Nanobody variants against an Aliivibrio TIGR02444 family protein

The nanobody in this study covered a helical surface of its target, a TIGR02444 family protein from Aliivibrio. Helices far apart in sequence came together there, presenting aromatic and leucine side chains among lysines, arginines and glutamates. All structures and outcomes here were predicted by a model rather than measured, and real binding may differ.

Target sequence: MLPSSNIPLNEHQLASITQEAFWCFSLSHYKKDGVKQAALALQDTYFGNVNLALLLIWLNSLNLSFSVSDLPLLEAALHKSDTLLHSYRKLRKQIKSTQDQTLYQEALRFELQIEKQQQSDLITALIRIPLVIKTDNNQISLLTHYCRSLQADALLPALESNQHNNTE

Starting nanobody: QWQLVESGGGLVQAGGSLRLSCTASGFTFSDFEMGWYRQTAGNEREWVAFITSGGSTSYADSVKGRFTISRDNAKNTVYLQMNSLKPEDTAVYYCAAELGLFSPESWGQGTPVTVSS

Modelled complex:
Amino acid sequence: MLPSSNIPLNEHQLASITQEAFWCFSLSHYKKDGVKQAALALQDTYFGNVNLALLLIWLNSLNLSFSVSDLPLLEAALHKSDTLLHSYRKLRKQIKSTQDQTLYQEALRFELQIEKQQQSDLITALIRIPLVIKTDNNQISLLTHYCRSLQADALLPALESNQHNNTE
Amino acid sequence: QWQLVESGGGLVQAGGSLRLSCTASGFTFSDFEMGWYRQTAGNEREWVAFITSGGSTSYADSVKGRFTISRDNAKNTVYLQMNSLKPEDTAVYYCAAELGLFSPESWGQGTPVTVSS
Repeated sequence: MLPSSNIPLNEHQLASITQEAFWCFSLSHYKKDGVKQAALALQDTYFGNVNLALLLIWLNSLNLSFSVSDLPLLEAALHKSDTLLHSYRKLRKQIKSTQDQTLYQEALRFELQIEKQQQSDLITALIRIPLVIKTDNNQISLLTHYCRSLQADALLPALESNQHNNTE
Repeated sequence: QWQLVESGGGLVQAGGSLRLSCTASGFTFSDFEMGWYRQTAGNEREWVAFITSGGSTSYADSVKGRFTISRDNAKNTVYLQMNSLKPEDTAVYYCAAELGLFSPESWGQGTPVTVSS
């Protein structure tokens, strides 16, 4: 018998789970003070995936979650594109050094396609995972579980924008 | 050459409206995330709004419900409709173009907006 405490998404919540909505959220969240810096540290120091972290933050903002045991399914969805993106970033940086602005812009456009593909792959995997509405605000967040698995707990306040890192 | 040119700024009374335009040349406009920022003297640039290549929009809390961003890909132009203007909206407004989360922004020269009380 599966756990019966799961509350399925309503039609409006399900309809909001799209790559375009995820991309829009990602851009907006990334502009919050300290978030870009923390995301780059996650990627460069702790070898985490920024799009996965942004997905987990986005789900929390929608009051949605899933079983921590399903987190590896999302990580597996990124395997193909992570390999390509890592190699491609090396090429793009070499292109930048040629100072050919037109070619560099084309390289950035292609890198963007890989980034959006990662988000699409995450959404495709996510809709096949049993999503639930959060019933306990004291639950440890999925982002916390992800960051702990990478020993990146120190990044959590900035990634979530939980603290007033901007002095008002 | 790769350019962003803002226009439509000026002097307006509080409660009034302005429409800013930003025209792009020298790149494939439809692929870019486009945005507006503003800057007052002695302060860092503040994000105002963006529109994705797919047409989704987002706004800073200070302008939600008053400002509307839109784009016309056929004209390589992004717009900012500013309604119910307040004196605190006084700033130089800049258009920006971005490719994804990790690319640097490209900036226009700015168009000044002054809202008098």

Residues are numbered sequentially along each chain, without an antibody numbering scheme. At the start, binder Glu33 in CDR1 paired with target Lys116, binder Phe50 in CDR2 lay along the target helix from Cys24 to Lys31, and CDR3 contributed Glu98, Leu99, Leu101 and Phe102. Each variant was made from, and compared with, the incumbent, the best design up to that point.

The changes S53A, T57Y and E105R together left the prediction about level, and the starting design remained the incumbent. Binder Ala53 gave up serine's hydrogen bond to target Lys116, while Tyr57, like threonine, only grazed target Cys24. Binder Arg105 brought a like charge near target Lys31, which lost its hydrogen bond to binder Tyr37. These apparent drawbacks carried no clear net cost.

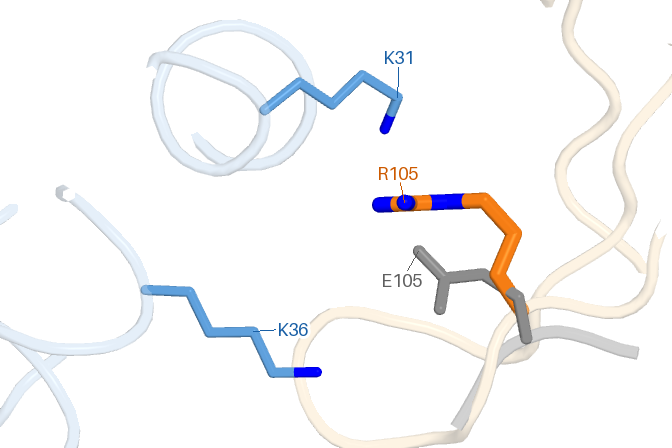
E105R is shown with target Lys31 and Lys36, the old side chain in gray, the new in orange and target residues in blue. Dashes in these pictures mark polar contacts in a single prediction; the text follows the consensus of the predictions, so the two can differ.

Combining D31T, G100L and S103R made little computed difference, and the variant was not kept. Binder Thr31 lost aspartate's salt bridge to target Arg109, and Arg103 lost serine's contact with target Leu108. Binder Leu100 settled against target Trp23, Ser26, Leu27 and Tyr30, partly taking over from binder Leu101. Gains and losses may have cancelled.

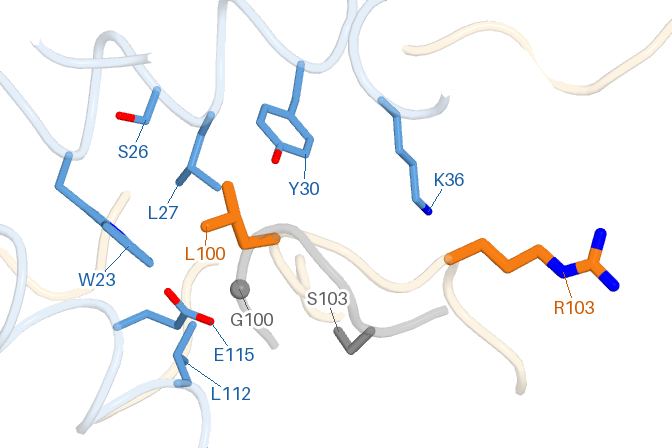
G100L and S103R are shown with target residues including Trp23, Leu27, Tyr30 and Lys36.

A variant with S30G, S56L and P104E outperformed the start in silico and became the incumbent. Binder Leu56 still lay against target Glu20 and Cys24, without serine's hydrogen bond to the glutamate. Binder positions 30 and 104 had no persistent contact before or after. Elsewhere, binder Phe32 met target Arg109 and Leu112, and the backbone of binder Leu101 hydrogen-bonded to target Tyr30. Leucine's larger nonpolar surface may have helped, but no single change could be credited.

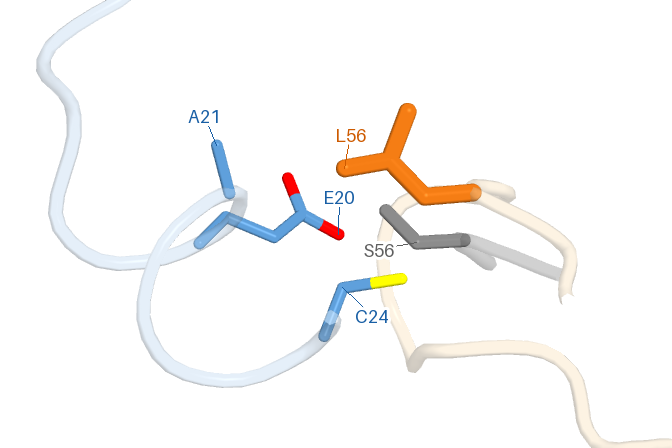
S56L is shown with target Glu20, Ala21 and Cys24.

G100A gave a predicted loss. Alanine, like glycine, only brushed the target, but binder Leu101 lost its backbone hydrogen bond to target Glu115 and its contact with target Ser26, and binder Phe102 left target Gln43. The added methyl group probably shifted the neighboring stretch of CDR3.

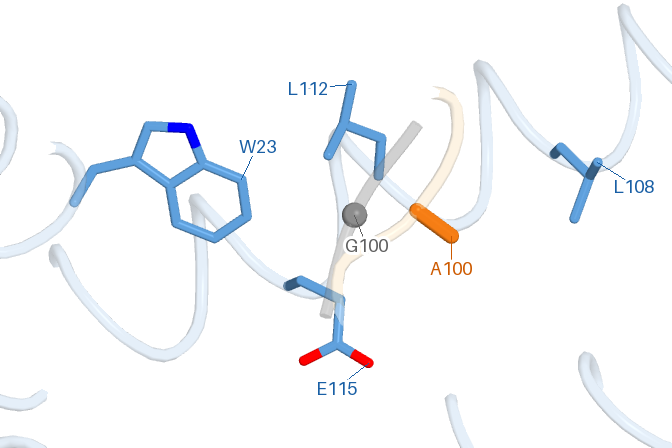
G100A is shown with target Trp23, Leu108, Leu112 and Glu115.

With L56S, G100A and F102G, the modelled interface deteriorated sharply. Binder Phe102 had nestled among target Leu40, Gln43, Val50, Arg89 and Glu115, whereas glycine offered only a backbone hydrogen bond to the last. Binder Ser56 regained its bond to target Glu20, and Ala100 met target Glu111. Losing the ring was plausibly costly, although its effect was not isolated.

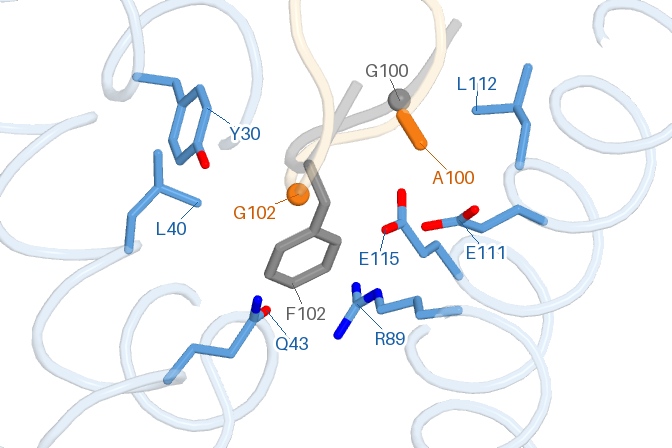
F102G and G100A are shown with target residues including Leu40, Gln43, Glu111 and Glu115.

The calculation disfavored G54R. Binder Arg54 kept glycine's backbone hydrogen bond to target Glu20 and also rested against that residue, without forming a salt bridge. The contacts did not explain the loss; this part of CDR2 may need a backbone shape that glycine adopts more easily.

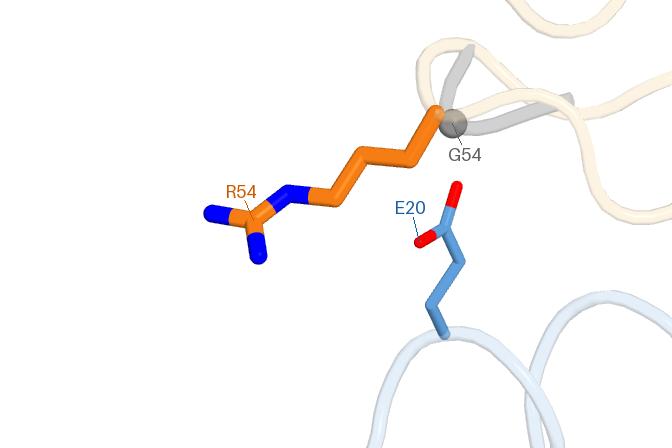
G54R is shown with target Glu20.

F32P, S58R and L101S together produced a large predicted loss. The nanobody could no longer be placed reliably, so no new contacts could be assigned. In the incumbent, binder Phe32 had touched target Arg109 and Leu112, binder Ser58 had hydrogen-bonded to target Ser28, and binder Leu101 had covered target Trp23, Ser26 and Tyr30. Altering all three loops presumably removed too much support.

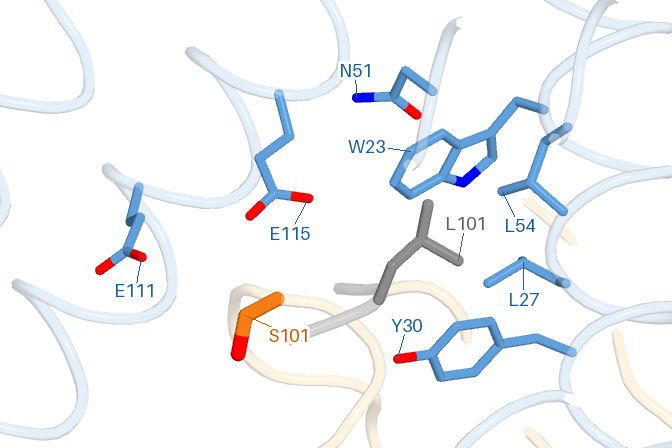
L101S is shown with target residues including Trp23, Leu27, Tyr30 and Glu115.

E33D was favored by the calculation and carried forward. Binder Asp33 preserved glutamate's hydrogen bond to target Trp23, salt bridge to target Lys116 and contact with target Leu27, but no longer pressed against the tryptophan. The shorter acid may have made the same polar bonds with less crowding or less flexibility to surrender.

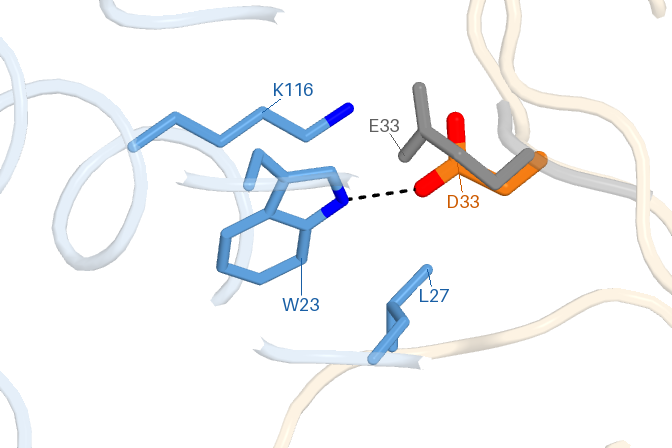
E33D is shown with target Trp23, Leu27 and Lys116.

D33G underperformed the new incumbent in silico. Without a side chain, binder position 33 lost its hold on target Trp23, Leu27 and Lys116, and binder Leu99 also parted from target Leu108. This suggested that the aspartate contributed through its bonds, beyond simply being small.

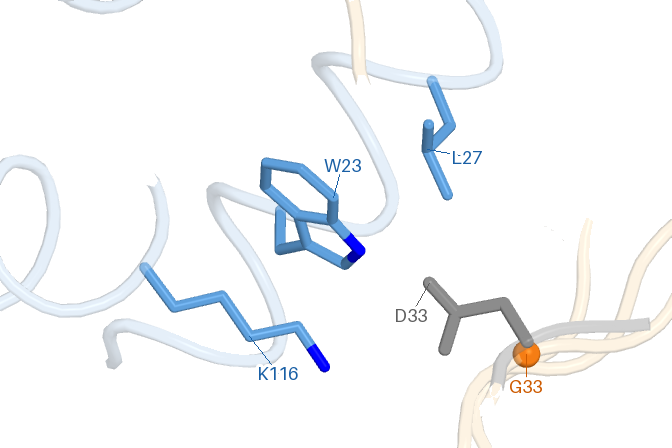
D33G is shown with target Trp23, Leu27 and Lys116.

S53P was expected to hurt. Binder Ser53 by then only skimmed target Lys116, and proline made similarly faint contact with target Glu20 and Lys116. No lost contact accounted for the result, though proline's constrained backbone may have suited CDR2 poorly.

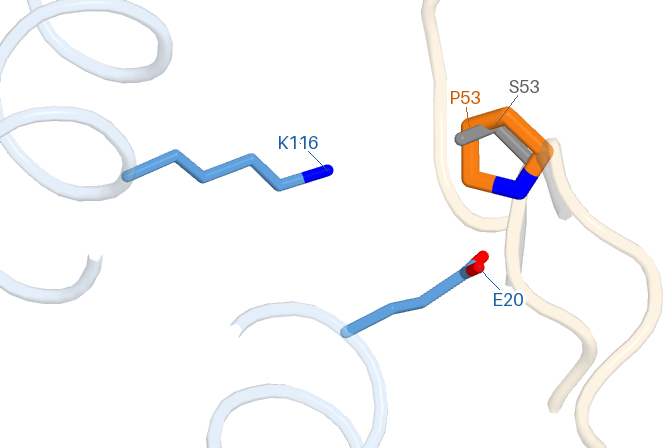
S53P is shown with target Glu20 and Lys116.

S106I was strongly disfavored by the calculation. Binder Ser106 had only grazed target Gln105, and isoleucine made no lasting contact. Elsewhere, binder Ser58 lost its hydrogen bond to target Ser28, while binder Glu104 gained a salt bridge to target Lys96. These distant effects hinted at a shifted pose, but left the size of the loss unexplained.

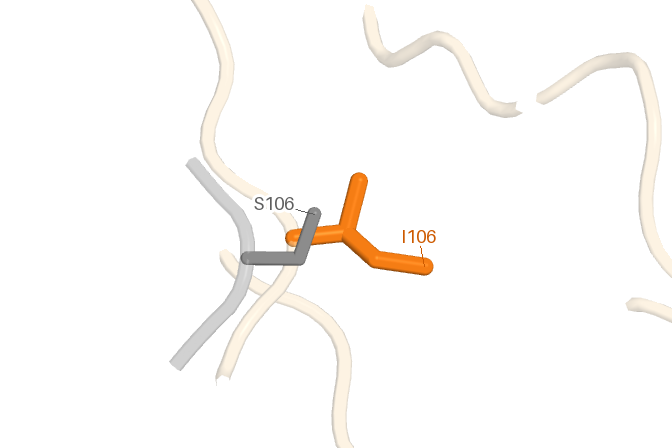
S106I is shown with the old binder laid onto the new pose and no target residue near enough to draw.

The combination of L56S, E98I and L101F brought a predicted loss. Binder Ile98 could not keep glutamate's salt bridge to target Lys31. Binder Phe101 lay against target Trp23, Ser26, Leu54 and Glu115, but lacked the backbone hydrogen bonds that leucine had made to target Tyr30 and Glu115. Binder Ser56 recovered its bond to target Glu20 as binder Ser58 lost its own to target Ser28. The missing polar bonds may have mattered, though the changes could not be judged separately.

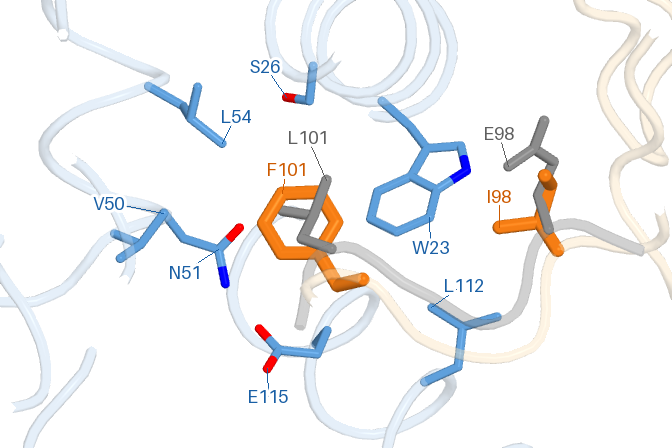
L101F and E98I are shown with target residues including Trp23, Ser26, Leu54 and Glu115.

With D33S, the modelled interface deteriorated. Binder Ser33 still hydrogen-bonded to target Trp23, but lost the salt bridge to target Lys116 and the contact with target Leu27. Read alongside the glycine variant, this implied that a hydrogen bond alone could not replace the carboxylate.

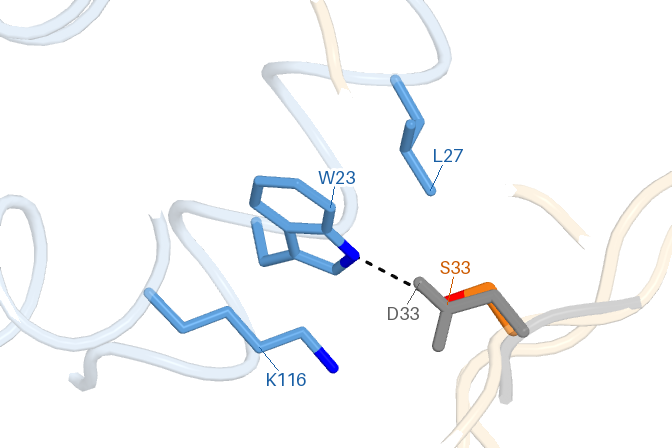
D33S is shown with target Trp23, Leu27 and Lys116.

F32G yielded a predicted gain and became part of the incumbent. The binder's ring had rested on target Arg109 and Leu112, whereas glycine made no stable contact, so the contacts did not explain the gain. Removing the bulk may have let the loops settle more comfortably.

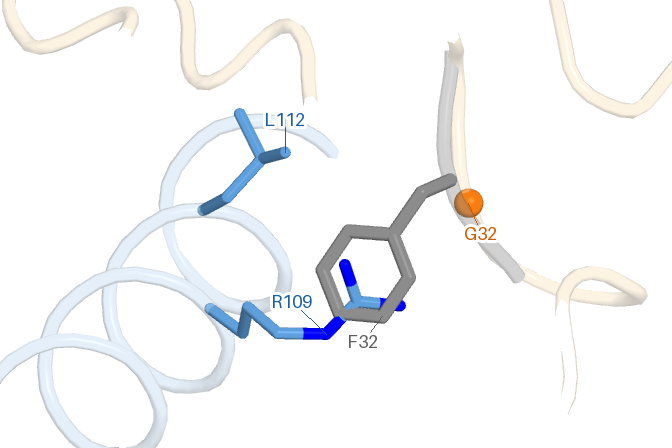
F32G is shown with target Arg109 and Leu112.

G100L, this time alone, underperformed in silico. Binder Leu100 sat against target Trp23, Tyr30 and Leu112, which glycine had merely brushed, yet the added contact brought no net benefit. As with alanine, a side chain may have disturbed CDR3, a cost perhaps masked by the different surrounding sequence in the earlier leucine variant.

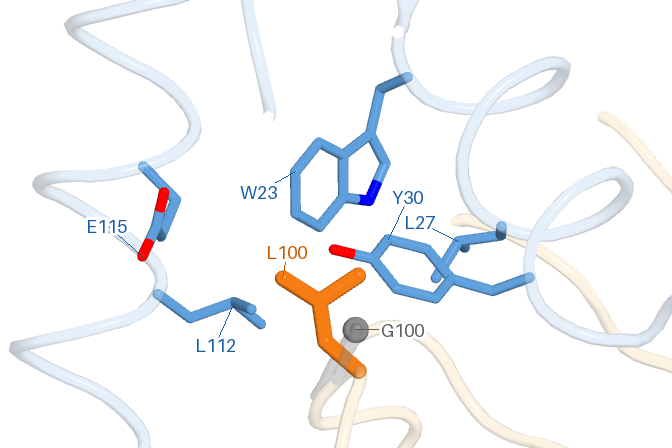
G100L is shown with target Trp23, Leu27, Tyr30, Leu112 and Glu115.

F27H, T52G and E98G together were expected to hurt severely. No reliable pose emerged. Previously, binder Phe27 had leaned on target Arg109, binder Thr52 had touched target Cys24, and binder Glu98 had lain against target Leu27 while pairing with target Lys31. Losing any of these could have contributed.

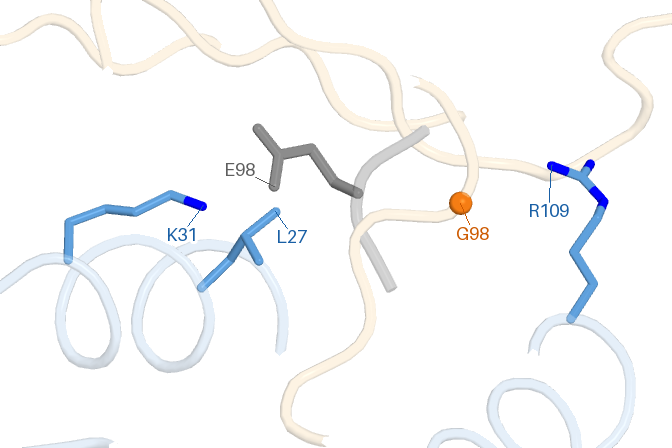
E98G is shown with target Leu27, Lys31 and Arg109, the variant laid onto the earlier design's pose.

The best design overall carried S30G, F32G, E33D, S56L and P104E. It far outperformed the start in silico, and its interface was predicted with confidence.

Final nanobody: QWQLVESGGGLVQAGGSLRLSCTASGFTFGDGDMGWYRQTAGNEREWVAFITSGGLTSYADSVKGRFTISRDNAKNTVYLQMNSLKPEDTAVYYCAAELGLFSEESWGQGTPVTVSS

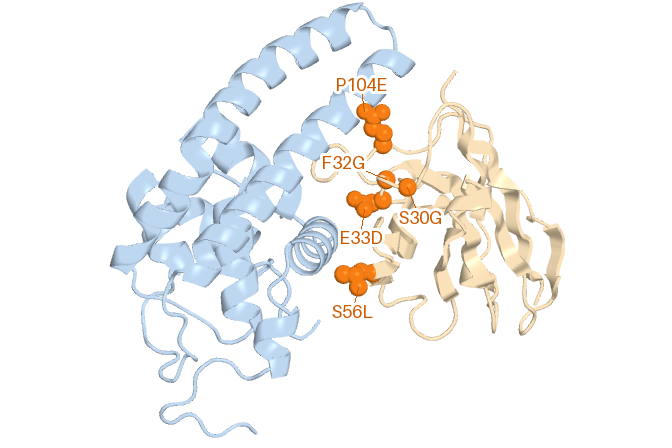
The whole final complex is shown with the target pale blue, the binder pale orange and side chains that differ from the start as orange spheres.

Against this target, the predictions favored a binder that met the lysines with acids and covered the nonpolar surface around them. The clearest preference was for aspartate at binder position 33, facing target Trp23 and Lys116. Binder Glu98 paired with target Lys31, assisted by framework Tyr37 and Trp47. In CDR2, Phe50, Thr52 and Leu56 surrounded target Cys24, and the small hydroxyl side chain of binder Ser58 bonded to target Ser28. In the final pose, hydrophobic binder Leu101 met target Tyr30, Lys36 and Leu40, while aromatic binder Phe102 met target Arg92 and Leu108. Apart from position 33, these assignments rested on contacts or combined changes.

The predictions also favored glycine at binder positions 32, 54 and 100, even where a larger residue touched more of the target. They argued against removing the acid at binder position 33, placing proline at 53 or isoleucine at 106, and stripping several contact side chains at once.